Researcher: The target is a VOC domain-containing protein from Myxococcia: MSSELFDRLGLGPIDQVSYVVENIDRALPNYEALFGPFDVSQNELPDCTIRGQAADCTLKMAIAHSGSMEIELIEVIEGETTHTEHLRAHGEGLHHVRFRVDDIDAKLPELQAEGFETLLYKRFSPEIAFAYVQTPDAIGGSVIELLQL

The starting minibinder is: DDDDIKAMDKLIKILARLLDAFKSGKAPNKKDLKQIMMLIYRKYGYYANILIEKIKEAKSSGGSDSDEEEIEEMKEKLIKLKEMMVELEALMSN

Structure prediction before any mutation:
Amino acid sequence: MSSELFDRLGLGPIDQVSYVVENIDRALPNYEALFGPFDVSQNELPDCTIRGQAADCTLKMAIAHSGSMEIELIEVIEGETTHTEHLRAHGEGLHHVRFRVDDIDAKLPELQAEGFETLLYKRFSPEIAFAYVQTPDAIGGSVIELLQL
Amino acid sequence: DDDDIKAMDKLIKILARLLDAFKSGKAPNKKDLKQIMMLIYRKYGYYANILIEKIKEAKSSGGSDSDEEEIEEMKEKLIKLKEMMVELEALMSN
Repeated sequence: MSSELFDRLGLGPIDQVSYVVENIDRALPNYEALFGPFDVSQNELPDCTIRGQAADCTLKMAIAHSGSMEIELIEVIEGETTHTEHLRAHGEGLHHVRFRVDDIDAKLPELQAEGFETLLYKRFSPEIAFAYVQTPDAIGGSVIELLQL
Repeated sequence: DDDDIKAMDKLIKILARLLDAFKSGKAPNKKDLKQIMMLIYRKYGYYANILIEKIKEAKSSGGSDSDEEEIEEMKEKLIKLKEMMVELEALMSN
């Protein structure tokens, strides 16, 4: 990817690395050995858009910090998301890295024009939203997260 | 850093808009609000930890005037953030 395209996308540095696991309680002893203590929470996420369709999900999350980098584990409690797709295709492991964006609704069409595909979108307020986006095959087809906060 | 100060200012603006939305009857639903508050608490905790590290560094290396000024500015913004979070929690309980 050229430096000109990098500047056009304007995504900046990453601030989170996230793993999908089948069960957070089972995973924690191993991940805590590497990353230190995690804080666990569970949230219902109503009114997501998942692959263009209205859907709900419930995610259990564990968060640790490596300096300024968040380390996240995600277990899907209810629903079908990019995480459940990853588990079926690849098993447990690294799922995404996260970028911060100022305006997710402006950024998503720019990414789509470059071959990215929105997998999940959730807006909490005019100021706060996130999305999971699949990268093009040229970048390995992995997932990134955009967070407007 | 100036980037940390700007990020905290942005968070203060977000909280102010949430408080406004709550007072005007346009607050997000309870499930979304729970997630929003968790995100804000995590950011608050992150900046609180940065402040702690900056204070430790200033003490061990003999901090400069600009370090002390930055530390005081971060303290003021964290106090403001905490006050706003407390106000929002009180509104959520009603």

Modeller: All structures and outcomes here are computed, and no experiment supports them.

Researcher: What does changing the binder's aspartate 32 to threonine do? It forms a salt bridge with the target's Lys122 and rests against Phe124.

Modeller: The predicted effect is strongly negative, with no reliable docking arrangement left. Threonine lacks the charge to pair with Lys122, which probably removes an anchor.

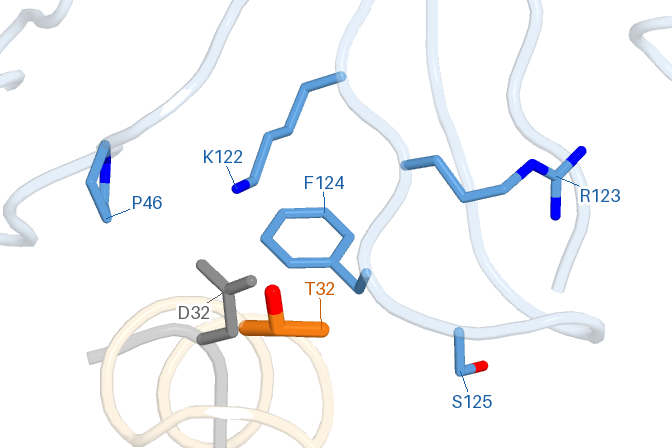
Aspartate 32 to threonine, overlaid on the parent's pose near target Lys122 and Phe124, with the old side chain gray, the new orange and target residues blue. The close-ups each come from a single predicted structure, whose polar contacts are dashed; only those that persist from model to model count as bonds in the text.

Researcher: What about glycine 45 to glutamine with tyrosine 46 to serine? The glycine has no stable contact, and the tyrosine touches the target's Ser68.

Modeller: Predicted binding is much stronger, and this variant becomes the parent. Gln45 lies against the target's His65, while Ser46 hydrogen-bonds to His65 and the Ser68 backbone. A small hydroxyl may suit this polar edge better than a bulky ring, though the two substitutions cannot be credited separately.

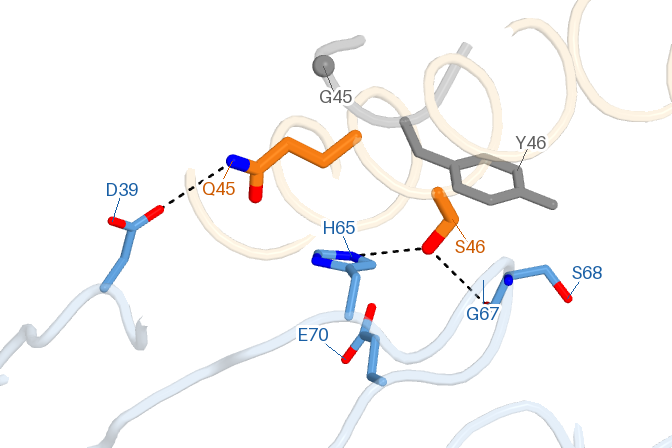
Glycine 45 to glutamine and tyrosine 46 to serine, beside target His65 and Ser68.

Researcher: And lysine 43 to glutamine? The lysine pairs with the target's Asp15 but sits near its like-charged Arg98 and Arg100.

Modeller: Predicted binding is weaker. Gln43 gives up the salt bridge, hydrogen-bonds to Arg100 and touches the target's Leu149. The binder's Asn49 also loses its hydrogen bond to the target's Gly67 backbone, so the cost may lie partly elsewhere.

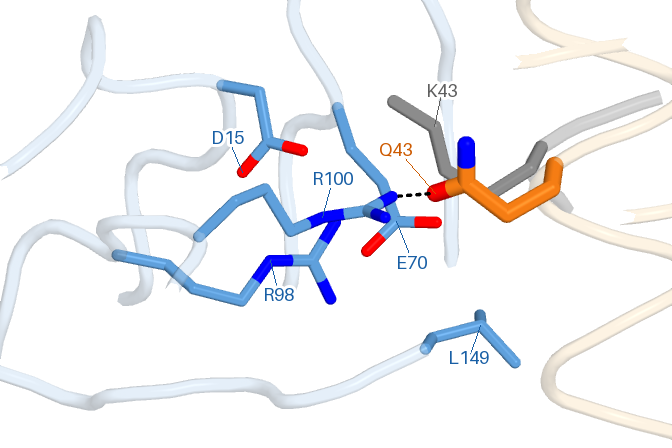
Lysine 43 to glutamine, near target Asp15, Arg98 and Arg100.

Researcher: Take leucine 11 to methionine with glutamine 45 to glutamate. The original residues touch the target's Leu149 and His65, respectively.

Modeller: The pair has a large negative predicted effect. Met11 loses hold of Leu149, and Glu45 keeps His65 but brings negative charge near the target's Asp39. Lost packing or repulsion could be responsible.

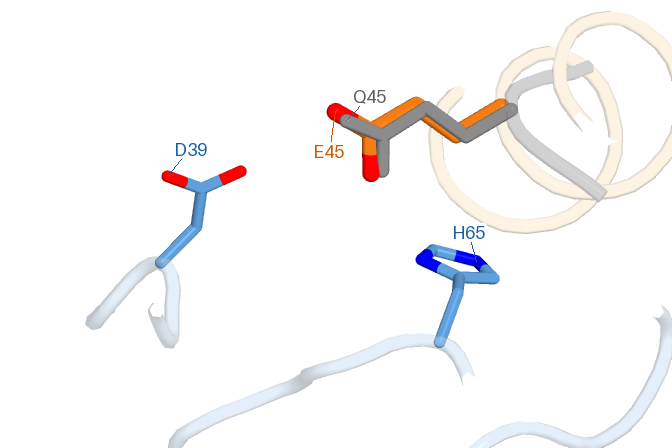
Glutamine 45 to glutamate, near target Asp39 and His65.

Researcher: How about leucine 11 to glutamine, lysine 34 to leucine and isoleucine 50 to leucine? On the target, Leu11 touches Leu149, Lys34 touches Asn43 and hydrogen-bonds to the Gln42 backbone, and Ile50 meets Ser68.

Modeller: Predicted binding is far weaker, and no dependable pose emerges. Making a hydrophobic contact polar and removing a hydrogen-bonding side chain could both hurt, but no substitution is isolated.

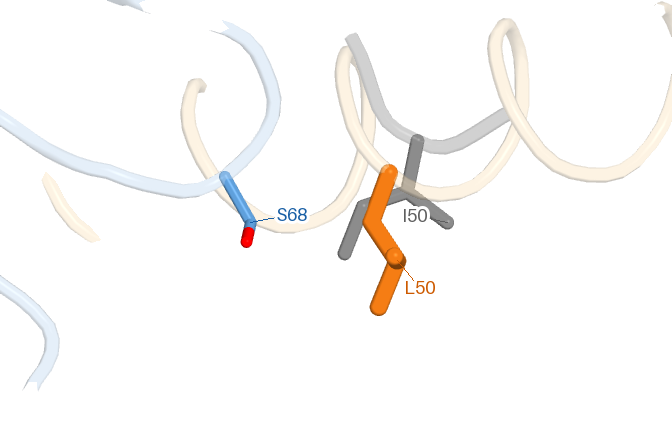
Isoleucine 50 to leucine, beside target Ser68.

Researcher: What follows from alanine 21 to arginine? The alanine has no lasting target contact.

Modeller: The prediction is essentially unchanged, so the parent stays. Arg21 reaches the target's Pro126 and forms a salt bridge with Glu127. The binder's Ser46 loses its contacts with the target's Ser68, perhaps offsetting that gain.

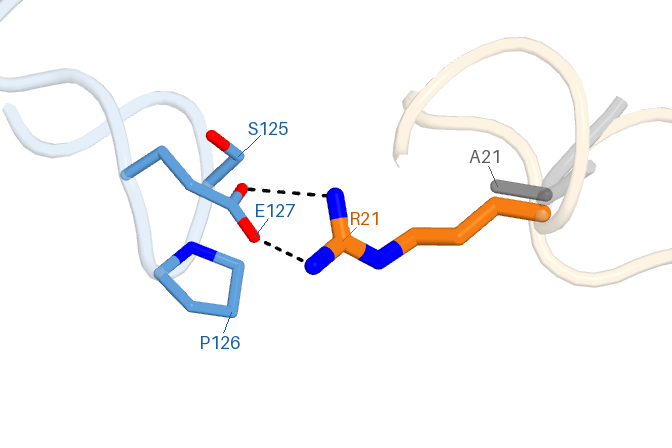
Alanine 21 to arginine, near target Pro126 and Glu127.

Researcher: And proline 28 to alanine? This loop residue also makes no consistent contact.

Modeller: The predicted effect is sharply negative. Ala28 only grazes the target's Phe124, and contacts shift along the binder's second helix. Proline's rigid ring may help position that helix.

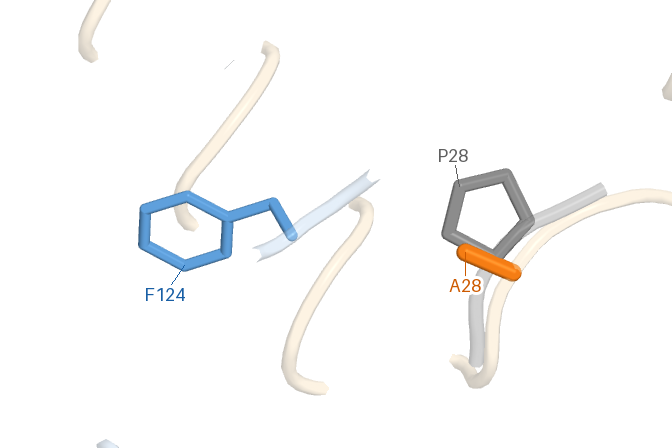
Proline 28 to alanine, near target Phe124.

Researcher: Consider isoleucine 36 to glutamate with glutamine 45 to arginine. Ile36 sits against the target's Phe124 and Ile128, and Gln45 against its His65.

Modeller: Predicted binding becomes much weaker, even though Glu36 hydrogen-bonds to the target's Ser125 and Arg45 pairs with its Asp39. Glu36 still lies on Phe124 and Ile128, and shielding a charge from water there is probably costly. Arg45, which leaves His65, may contribute too.

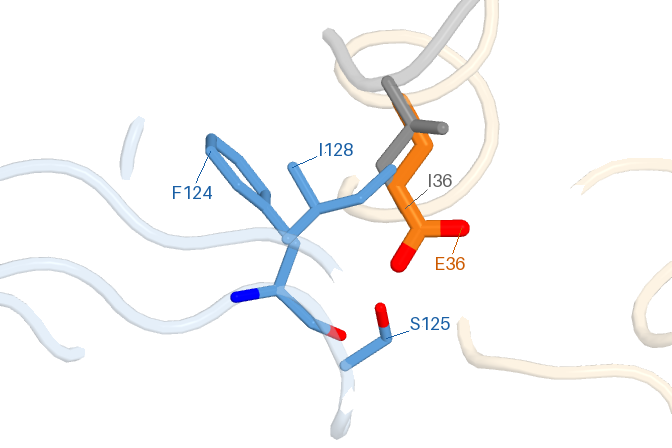
Isoleucine 36 to glutamate, near target Phe124, Ser125 and Ile128.

Researcher: What about lysine 43 to tyrosine, replacing the partner of the target's Asp15?

Modeller: The predicted effect is negative and large. Tyr43 hydrogen-bonds to the target's Asp15 and Arg98 and touches Arg100, Leu147 and Leu149. However, the binder's Ile14 and Lys34 lose contacts, suggesting that the ring displaces other parts of the interface.

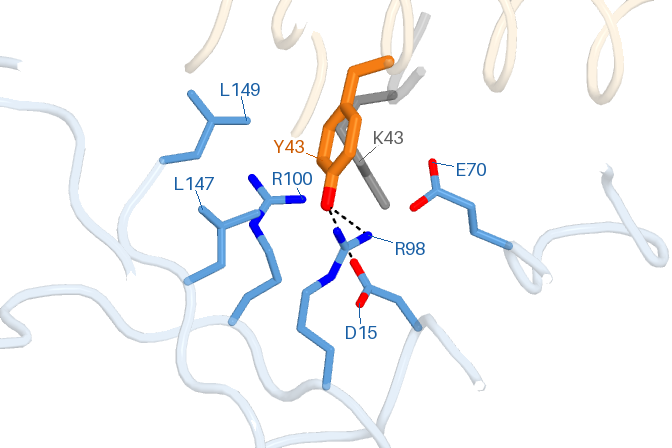
Lysine 43 to tyrosine, among target Asp15, Arg98, Arg100, Leu147 and Leu149.

Researcher: Now take proline 28 to methionine with arginine 42 to leucine. The proline has no firm contact. The arginine touches the target's Ile63 and Glu70, pairs with Glu72 and makes a backbone hydrogen bond to His65.

Modeller: Together they make predicted binding far weaker. Leu42 keeps all but the salt bridge, and Met28 finds no steady partner. Given the alanine result, losing the proline is the likelier cause, though this variant cannot establish that.

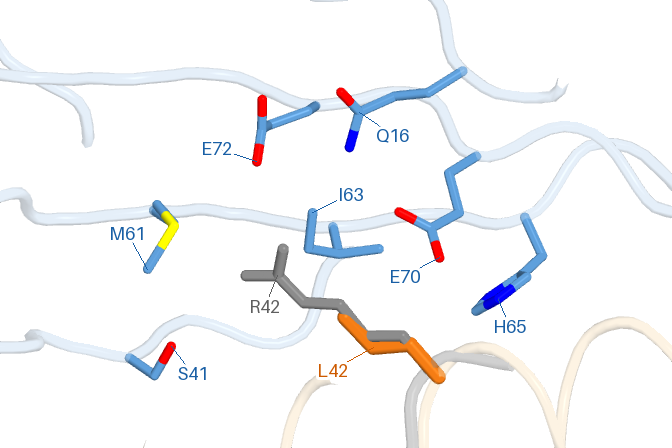
Arginine 42 to leucine, near target Ile63, His65, Glu70 and Glu72.

Researcher: What about leucine 11 to glutamine, leucine 39 to arginine and isoleucine 50 to valine? On the target, Leu11 meets Leu149, Ile50 meets Ser68, and Leu39 brushes Phe124, Ile128, Leu147 and Leu149.

Modeller: The predicted effect is heavily negative, leaving no trustworthy pose. Arginine would put charge into a hydrophobic patch, a plausible penalty, but the other substitutions may share responsibility.

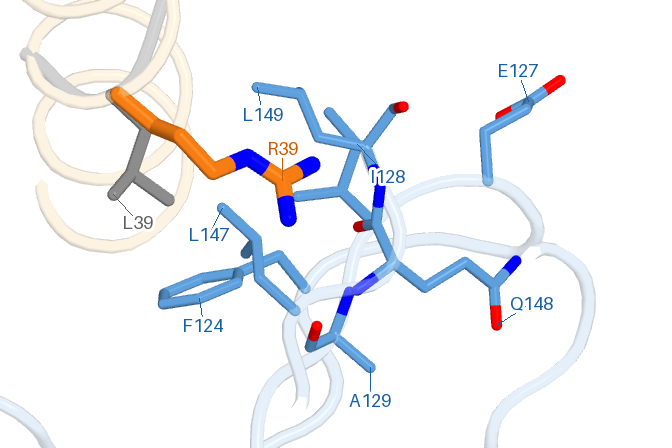
Leucine 39 to arginine, overlaid on the parent's pose near target Phe124, Ile128, Leu147 and Leu149.

Researcher: And arginine 42 to methionine alone, replacing the partner of the target's Glu72?

Modeller: Predicted binding is about the same, and the parent is kept. Met42 lies against the target's Ile63 and His65 and retains the backbone hydrogen bond. The salt bridge appears dispensable.

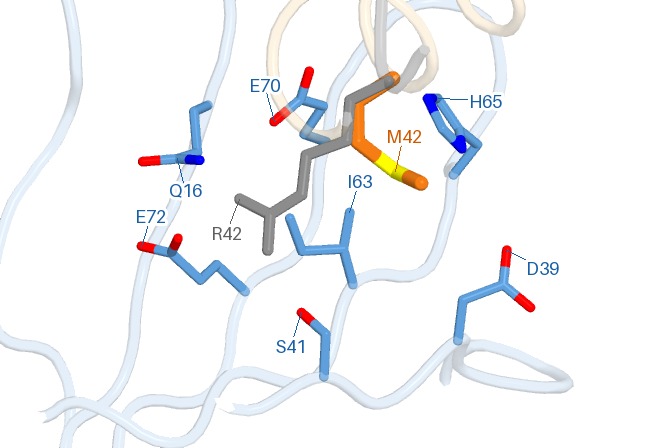
Arginine 42 to methionine, near target Ile63, His65 and Glu72.

Researcher: What about arginine 42 to asparagine, from those same starting contacts?

Modeller: Predicted binding is stronger, making this the new parent. Asn42 touches the target's Ile63, His65 and Glu70 and keeps the backbone hydrogen bond. The binder's Leu39 now settles against the target's Leu147, so a shorter polar side chain may let the helix sit more snugly.

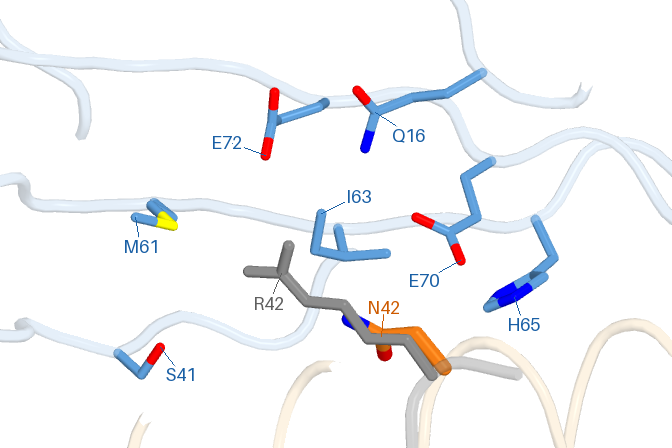
Arginine 42 to asparagine, near target Ile63, His65 and Glu70.

Researcher: How does serine 46 to valine fare? The serine hydrogen-bonds to the target's His65 and Ser68 backbone.

Modeller: Its predicted effect is negative. Valine still touches Ser68 but makes neither hydrogen bond, and the binder's Asn49 lets go of the target's Gly67. The hydroxyl probably secures this end of the helix.

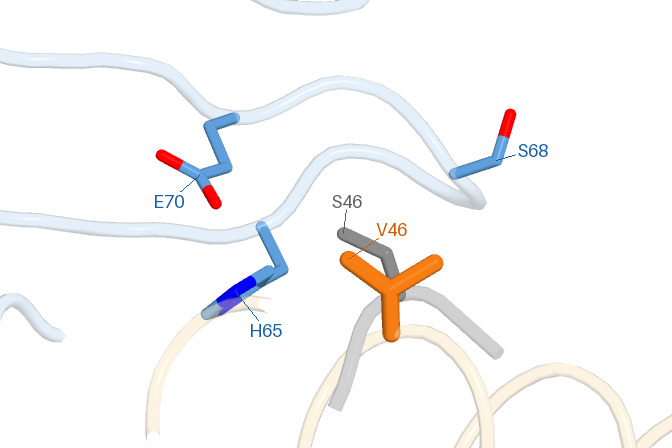
Serine 46 to valine, beside target His65 and Ser68.

Researcher: Take leucine 18 to histidine, alanine 21 to arginine and lysine 31 to alanine. Leu18 and Ala21 lack stable contacts, while Lys31 pairs with the target's Glu44 and touches its Pro46.

Modeller: The predicted effect is positive, and all three are carried forward. His18 hydrogen-bonds to the target's Ser125 and touches Glu127 and Ile128, while Arg21 meets Pro126 and pairs with Glu127. Ala31 still touches Glu44 and Pro46, without the salt bridge. A fuller grip around the Pro126 loop may explain the gain, though Arg21 alone is neutral in the earlier parent.

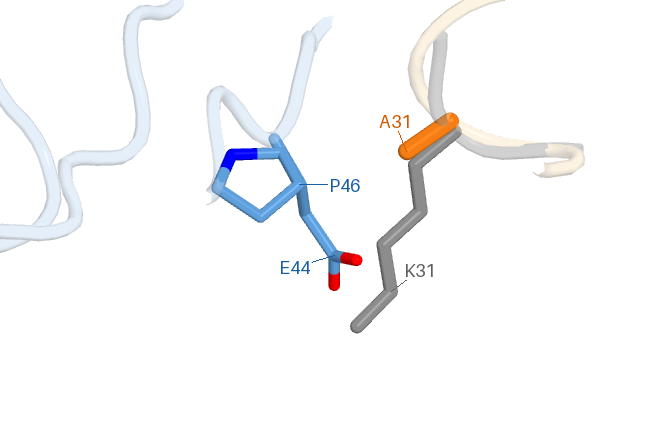
Lysine 31 to alanine, beside target Glu44 and Pro46.

Researcher: What does lysine 43 to glutamine do in this parent? The lysine pairs with the target's Asp15, touches Leu149 and remains near Arg98 and Arg100.

Modeller: Predicted binding holds roughly level, so lysine stays. Gln43 hydrogen-bonds to Arg100 and touches Leu149, this time with no losses elsewhere. Its effect seems to depend on the surrounding design.

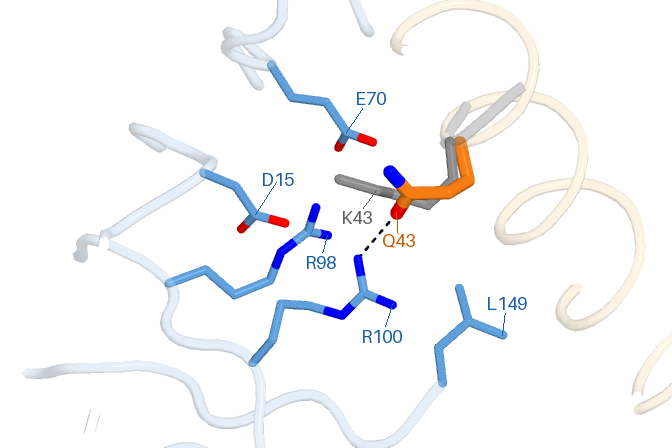
Lysine 43 to glutamine, near target Asp15, Arg100 and Leu149.

Researcher: Which design is best overall?

Modeller: The current parent, with Gln45, Ser46, Asn42, His18, Arg21 and Ala31, has a confidently modelled interface and much stronger predicted binding than the start: DDDDIKAMDKLIKILARHLDRFKSGKAPNKADLKQIMMLIYNKYQSYANILIEKIKEAKSSGGSDSDEEEIEEMKEKLIKLKEMMVELEALMSN

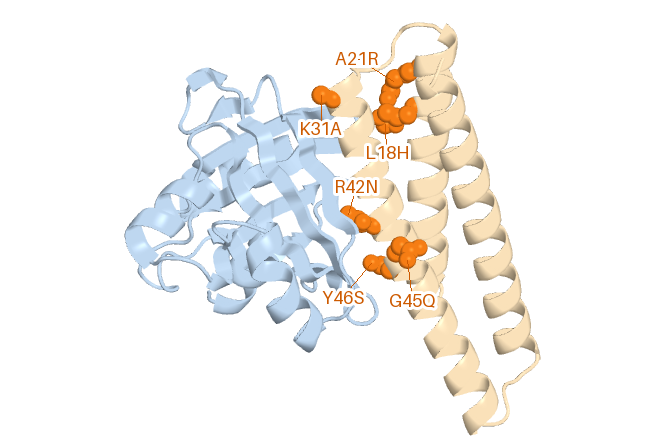
The final complex, with the target pale blue, the binder pale orange and side chains differing from the start as orange spheres.

Researcher: What does this target want from a binder?

Modeller: The predictions favor hydrophobic side chains at binder positions 11, 14, 36 and 39, covering the target's Phe124, Ile128, Leu147 and Leu149. Around that patch, they favor binder Asp32 opposite target Lys122, and binder His18 and Arg21, introduced together with Ala31, along target Ser125 to Glu127. Near the target's His65 and Ser68, they favor neutral polar residues: the binder's Asn42, Gln45 and Ser46. They also favor keeping the binder's Pro28, and lysine at 43, where glutamine is at best neutral.

They disfavor a bulky ring at 43 and losing the hydroxyl at 46. Charges at 36, 39 or 45 also look unfavorable, though that evidence comes only from combined substitutions. An added salt bridge or hydrogen bond does not by itself ensure stronger predicted binding.